Nanobody variants against a YgjP-like metallopeptidase domain-containing protein

Target sequence: MTWADKDEFKACVHDWAKKLNVEVNHLSLRPMNNKWASCSTNGNLNYNTELLALERDLVEYVIVHELLHFSVPNHGKLWKVLMEAHLGDYQVLEARLKKTGLQDDPIQRGSDL

Starting nanobody, numbered sequentially along the chain: EVQLVESGGGVVQPGGSLRLSCAASGFTLGRDAMYWYRQAAGIERELIARIVDEGSIYYVDSVKGRFTISRDNSENTMYLQMNSLRAEDTGLYYCAKLDELSDYLDFTRIWGQGTLVTVSS

Predicted complex (target, then binder):
């Protein structure tokens, strides 16, 4: 379930782009301090190199998340329906990626800063 | 307050071993993915190992087979066992966790202070 190299990752992105009927102009992997991915209006995709360290299902969530924005610019109903159609219960993947700490009691992260 | 404190760094000879610790406070370690990074002089920090609940583990190729990441939830501490150390392993070692901020795949990292590992003959 690990990524062999950048080429395997890029192939996965292109396979998803084909499935989603999305045309990617330029695809790069680069270090990113604050984001898992970014996309320009010209179809230029950047993915964080640290995605290669993550489980494949989490990475595919990130890939599909960005690719769908070529057609659906927000996280409204259509985006949610398409995410579920392609990834199933993607909210589980989203929670794992976001590290929300789905604990019964809230974490008081901000109050102690 | 979420805090991470690294310890266990030191000076060792090539082929030697060190065990780094990352003590966590302000959250329960076993529910979050935890990360080790290293930073050699003049180079950006690089991810070298990642551990998640249920034992999902990643190592960068340069440390596979030599480094072992683990956690002890009863002590709320993550470890990095470093064996067969090489001169190129010299650097500051940081533990980190993610702190996700939005739905747009944005995040920040909470970093420890770093612990220095020097491998020299």
């Amino acid at each position: 379930m690990t990524w062999a190299d950048k080429d395997e990752f890029k192939a996965c992105v292109h396979d998803w782009a084909k499935k989603l009927n999305v045309e990617v102009n330029h695809l790069s992997l680069r270090p990113m301090n604050n984001k898992w991915a970014s996309c320009s209006t010209n179809g230029n995709l950047n993915y964080n190199t640290e995605l290669l360290a993550l489980e494949r299902d989490l990475v595919e969530y990130v890939i599909v998340h960005e690719l769908l924005h070529f057609s659906v610019p927000n996280h409204g109903k259509l985006w949610k329906v398409l995410m579920e159609a392609h990834l199933g219960d993607y909210q589980v993947l989203e929670a794992r990626l976001k590290k929300t700490g789905l604990q019964d009691d809230p974490i008081q992260r901000g109050s102690d800063l | 307050e979420v805090q991470l404190v690294e310890s266990g760094g030191g000076v060792v000879q090539p082929g030697g071993s060190l065990r780094l610790s990352c003590a966590a406070s302000g959250f329960t370690l076993g529910r979050d993915a935890m990360y080790w990074y290293r930073q050699a002089a003049g180079i950006e920090r690089e991810l070298i190992a990642r551990i998640v609940d249920e034992g999902s583990i990643y190592y960068v190729d340069s440390v596979k087979g030599r480094f072992t990441i683990s956690r002890d939830n009863s002590e709320n501490t993550m470890y990095l066992q470093m064996n067969s150390l090489r001169a190129e392993d010299t650097g500051l070692y940081y533990c980190a966790k993610l702190d996700e901020l939005s739905d747009y795949l944005d995040f920040t990292r909470i970093w420890g202070q770093g612990t220095l590992v020097t491998v020299s003959s």

All structures here were predicted, and every binding outcome was computed from them rather than measured.

1. R50I replaced a CDR2 arginine that lay against target L54 and formed a salt bridge with target E55. The mutation was predicted to weaken binding. The variant could not be placed reliably, but isoleucine cannot pair with a carboxylate, so the missing salt bridge was a likely cause.

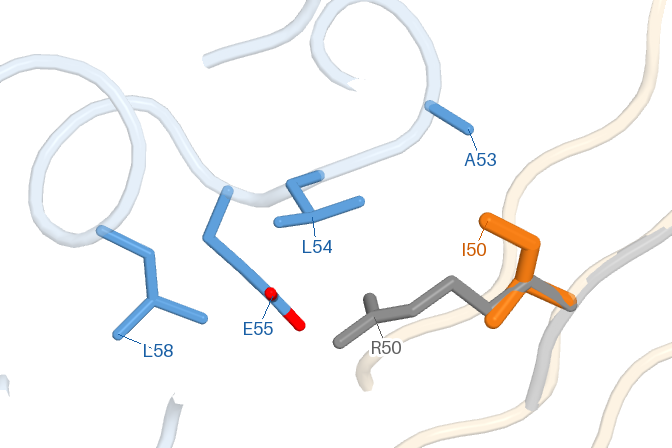
R50I laid onto the earlier pose, with the old side chain gray, the new one orange and target A53, L54, E55 and L58 blue. Here and below, any dashes link polar atoms that lie close in one sampled model; the text goes by what most predictions agree on, which may be fewer bonds.

2. M34W enlarged a CDR1 residue that had no consistent contact with the target. Predicted binding weakened, and the binding geometry was uncertain. Contacts did not explain this, although the bulky indole may have disturbed the nanobody's own packing.

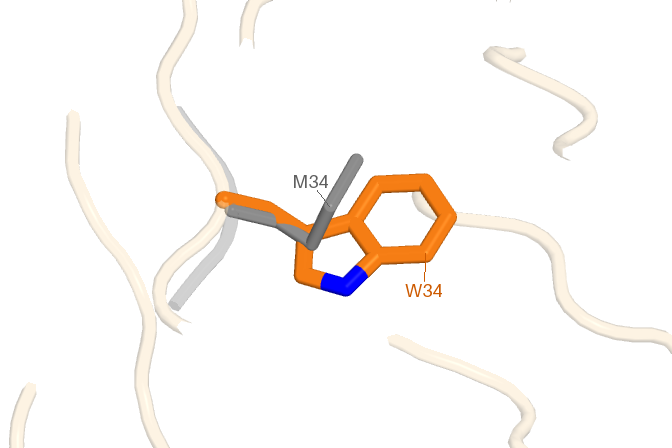
M34W, with no target residue close enough to be drawn.

3. R50N put a short amide in place of the arginine beside target L54 and E55. It was predicted to weaken binding and gave no dependable complex. Asparagine, though polar, probably lacked the reach and charge to engage E55.

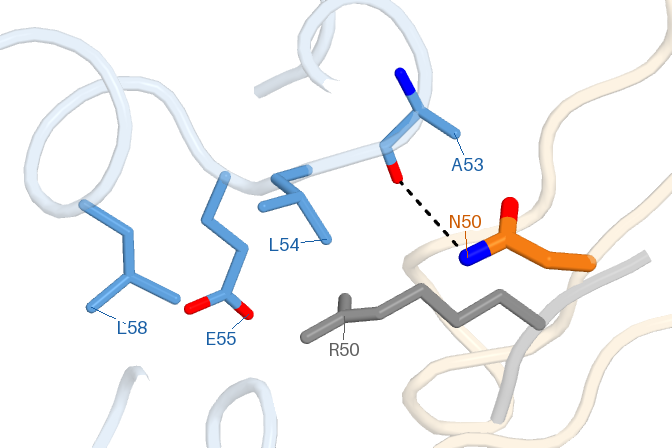
R50N with target A53, L54, E55 and L58.

4. Y58Q removed a CDR2 ring that rested on target A53. Modelled binding weakened, with no clear placement on the target. A flexible amide would presumably cover the alanine methyl group less well than a flat aromatic face.

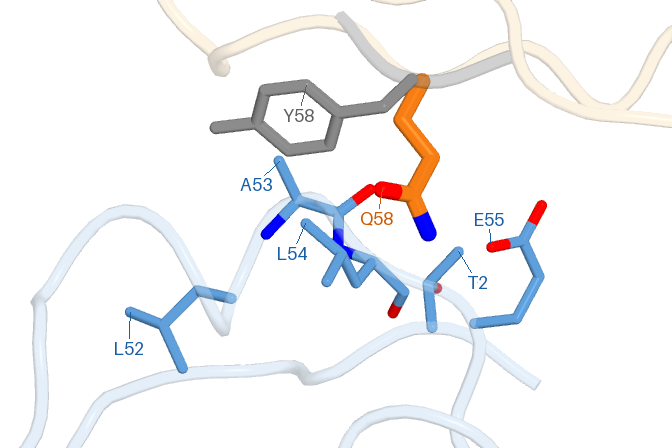
Y58Q laid onto the earlier pose, near target T2, L52 and A53.

5. L98V+E100V changed CDR3 residues that touched target W36 and K98, respectively. Together they were predicted to weaken binding, and no trustworthy pose emerged. The shorter side chain at binder position 98 may have fallen short of W36, but the effects were not separated.

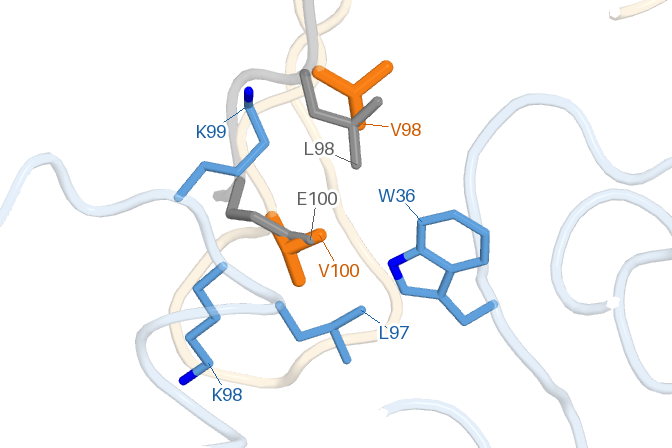
L98V+E100V laid onto the earlier pose, near target W36 and K98.

6. R50K kept a positive charge at the position contacting target L54 and E55. The prediction was weaker binding, without a settled arrangement. Charge alone seemed insufficient, suggesting that arginine's longer reach and planar, hydrogen-bonding guanidinium group mattered.

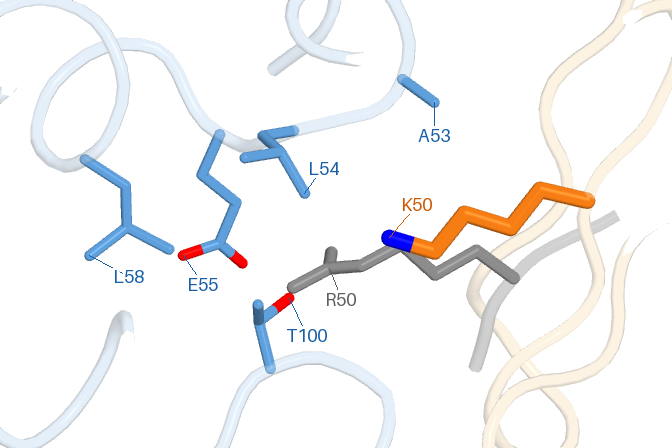
R50K with target A53, L54, E55 and T100.

7. L105Y altered a CDR3 leucine that nestled against target V62, H65 and E66 and shared a backbone hydrogen bond with target W36. This was predicted to weaken binding. The complex was poorly defined, perhaps because the larger, rigid tyrosine did not fit against that helical surface.

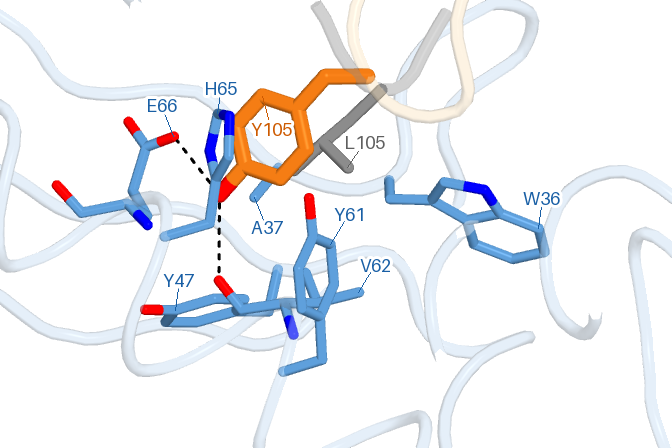
L105Y with target W36, V62, H65 and E66.

8. S56N exchanged a CDR2 serine that hydrogen-bonded to target E55. Predicted binding was essentially unchanged, and the starting nanobody remained the best design so far. Asparagine kept the hydrogen bond and added packing on E55, while binder R31 met target L102. Either small polar residue apparently served here.

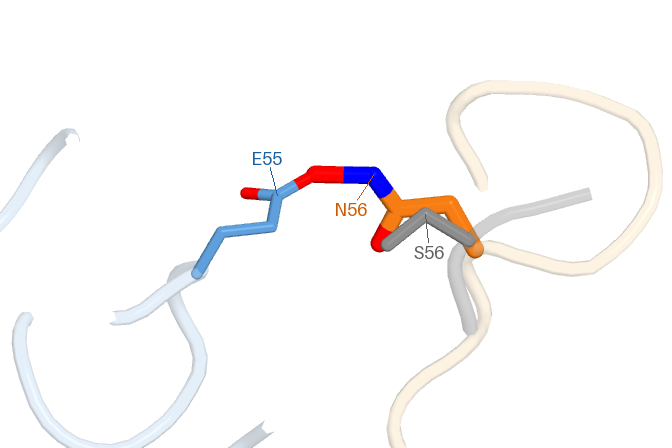
S56N with target E55.

9. D32Y+Y58W changed a CDR1 aspartate that only grazed target K99 and the tyrosine over target A53. The pair was predicted to strengthen binding and was carried forward. Y32 lay against K99 and hydrogen-bonded to target D105, while W58 covered target T2 as well as A53. Broader aromatic contact probably helped, though neither mutation could be credited alone.

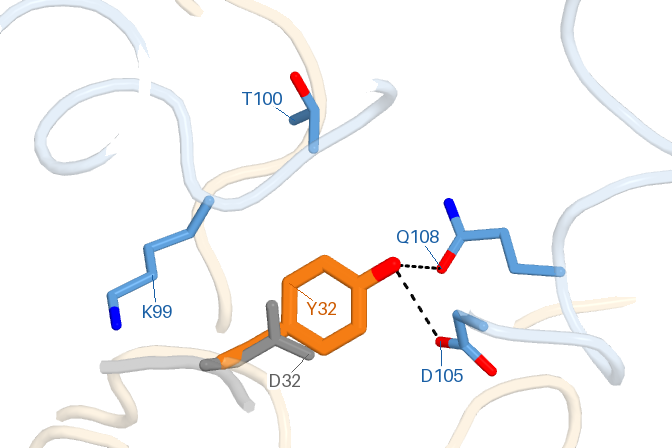
D32Y with target K99, T100, D105 and Q108.

10. A33W+R109L replaced a CDR1 alanine that brushed target K99 and a CDR3 arginine that hydrogen-bonded to the target N33 backbone and paired with target E50. Predicted binding weakened sharply against the best design so far, leaving no credible pose. Leucine could make neither polar interaction, and tryptophan may have crowded the interface; either could have been responsible.

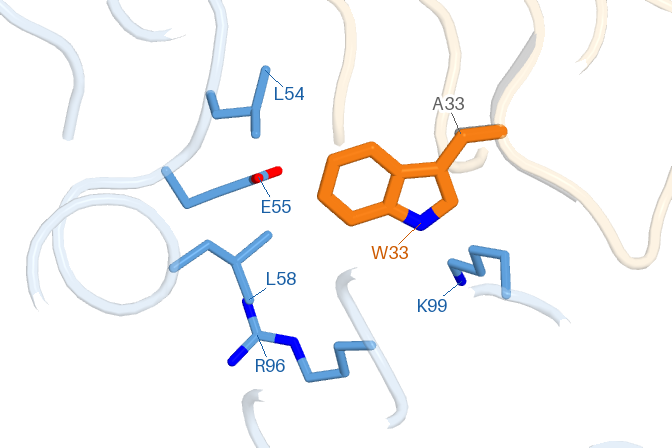
A33W laid onto the earlier pose, near target L54, E55 and K99.

11. R50K, now alongside binder Y32 and W58, again replaced the arginine contacting target L54 and E55. It was predicted to weaken binding greatly, and the nanobody's position was unresolved. The new aromatic residues apparently could not compensate for losing arginine's geometry.

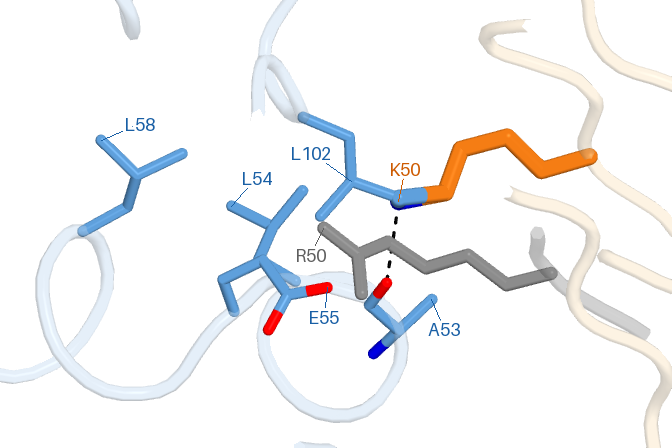
R50K with target A53, L54, E55 and L102.

12. Y104P replaced a CDR3 tyrosine that leaned on target H75. Modelled binding strengthened, making this the best design so far. Proline sat against target E94 and K98, and binder E100 and R109 gained packing on target K98 and N33, respectively. Binder L101 lost contact with target L97 and K98, and binder D103 lost its backbone hydrogen bond to target H65. Proline may have stiffened the loop in a shape that outweighed those losses.

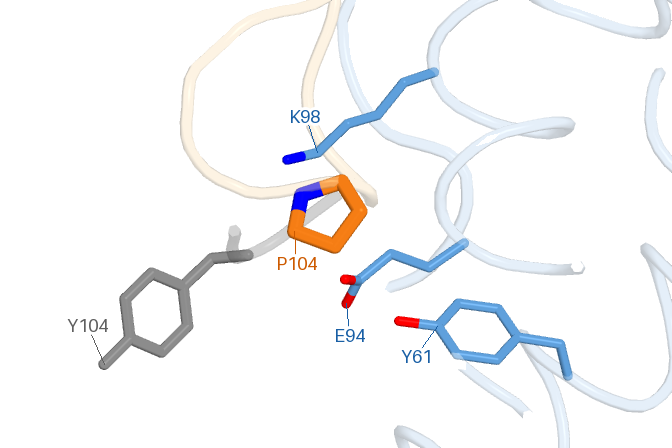
Y104P, with the old binder laid onto the new pose, near target Y61, E94 and K98.

13. A33Y+R50H changed the alanine lightly touching target K99 and T100 and the arginine at target L54 and E55. Much weaker binding was predicted. Y33 contacted L54 and T100 and hydrogen-bonded to E55, while H50 bonded to the target A53 backbone. These contacts probably could not replace the salt bridge, consistent with the other R50 variants, although tyrosine may have carried its own cost.

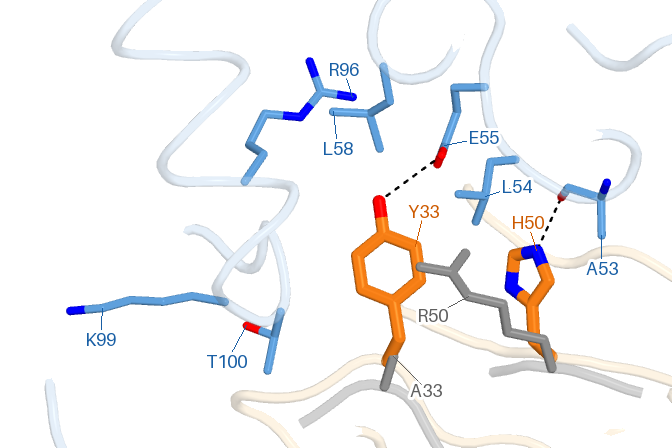
A33Y+R50H with target A53, L54, E55, K99 and T100.

14. R31D reversed the charge of a CDR1 residue with no persistent target contact. The reversal was predicted to weaken binding. Aspartate merely skimmed target K99, so direct contacts explained little; repulsion from target D104 and D105 was one possibility.

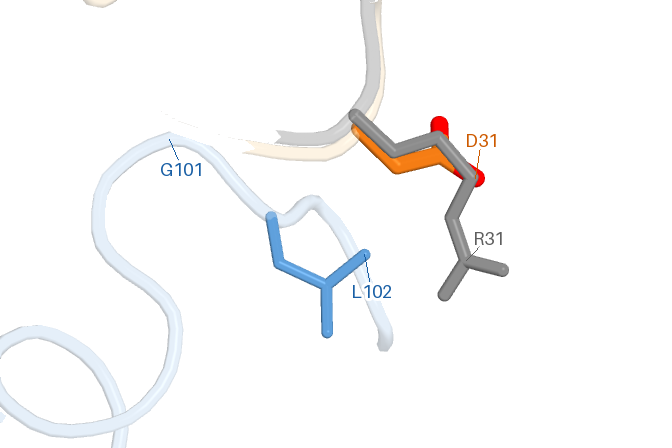
R31D with target G101 and L102.

15. W58L+D106W removed the indole covering target T2 and A53 and the CDR3 aspartate salt-bridged to target K35. Computed binding weakened severely, and no reliable complex formed in the prediction. Reduced aromatic coverage and the lost charge pair were both plausible causes.

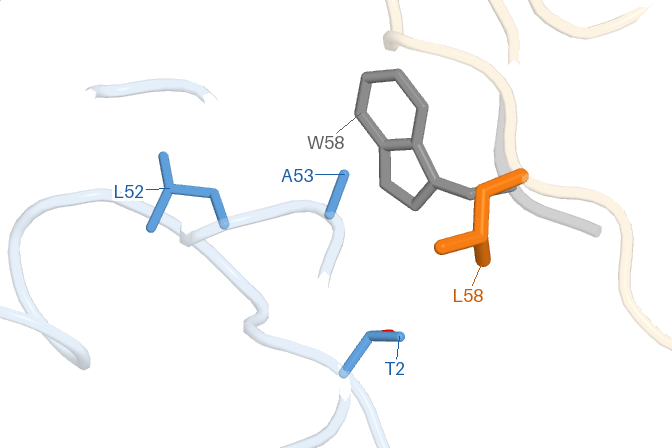
W58L with target T2, L52 and A53.

16. E100T shortened and neutralized a CDR3 residue lying against target K98. It was predicted to strengthen binding and was kept. Threonine still touched K98, while binder R109 lost its packing on target N33. The contacts did not explain the gain, but a negative charge beside this lysine appeared unnecessary.

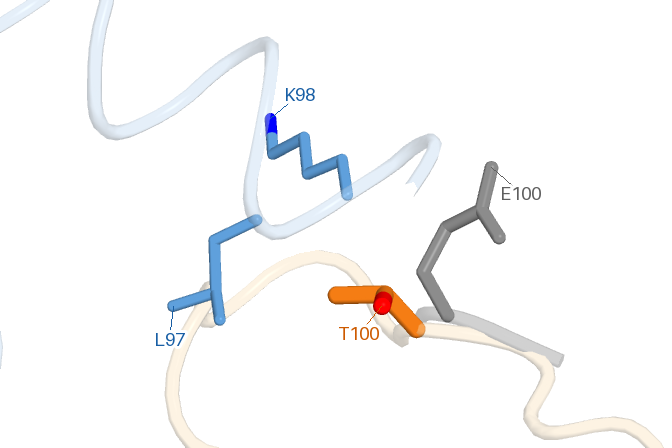
E100T with target L97 and K98.

17. F107L replaced a CDR3 phenylalanine that stretched along target N33, N34, K35 and W36, with a backbone hydrogen bond to N34. The mutation was predicted to weaken binding substantially. Leucine kept that bond but no longer reached N33, and binder R50, W58 and L98 lost packing on target A53, T2 and W36, respectively. Binder R31 gained contact with target D105, as did binder P104 with target Y61. The ring may have helped seat the whole nanobody.

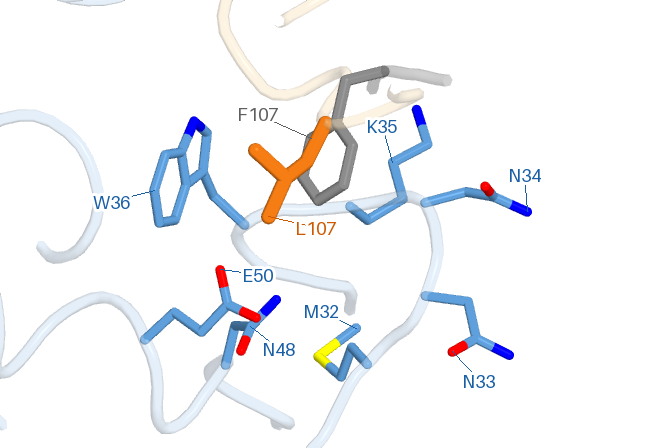
F107L with target N33, N34, K35 and W36.

Variant 16, carrying D32Y+Y58W+E100T+Y104P, ranked best overall. It was predicted to bind far more strongly than the start, with moderate confidence in the modelled interface.

Its sequence: EVQLVESGGGVVQPGGSLRLSCAASGFTLGRYAMYWYRQAAGIERELIARIVDEGSIWYVDSVKGRFTISRDNSENTMYLQMNSLRAEDTGLYYCAKLDTLSDPLDFTRIWGQGTLVTVSS

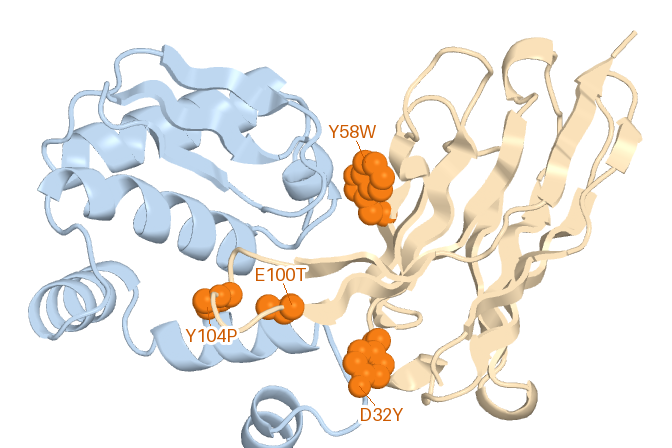
The whole final complex, with the target pale blue, the binder pale orange and side chains that differ from the start as orange spheres.

The predictions favored a CDR3 that combined close packing with backbone hydrogen bonds to the target's N33–W36 loop. Binder F107 lay along that loop, L105 joined it to the helical surface at target V62, H65 and E66, and L98 touched target W36. Near target K98, compact, uncharged residues were preferred: threonine at binder position 100 and proline at 104.

Around this core, the predictions favored complementary charges: binder R50 with target E55, D106 with target K35, R109 with target E50 and, in the final model, R31 with target D104. The case for R50 was clearest, whereas D106 and R109 were changed only in double mutants. Framework Y37 and L47 also contacted target E50 but were never varied. Aromatic residues at binder positions 32 and 58 were favored as a pair, and position 56 accepted serine or asparagine.

The predictions argued against replacing binder R50, even with lysine, removing the ring at 58 or 107, making position 31 acidic, or putting tryptophan at 34 or tyrosine at 105.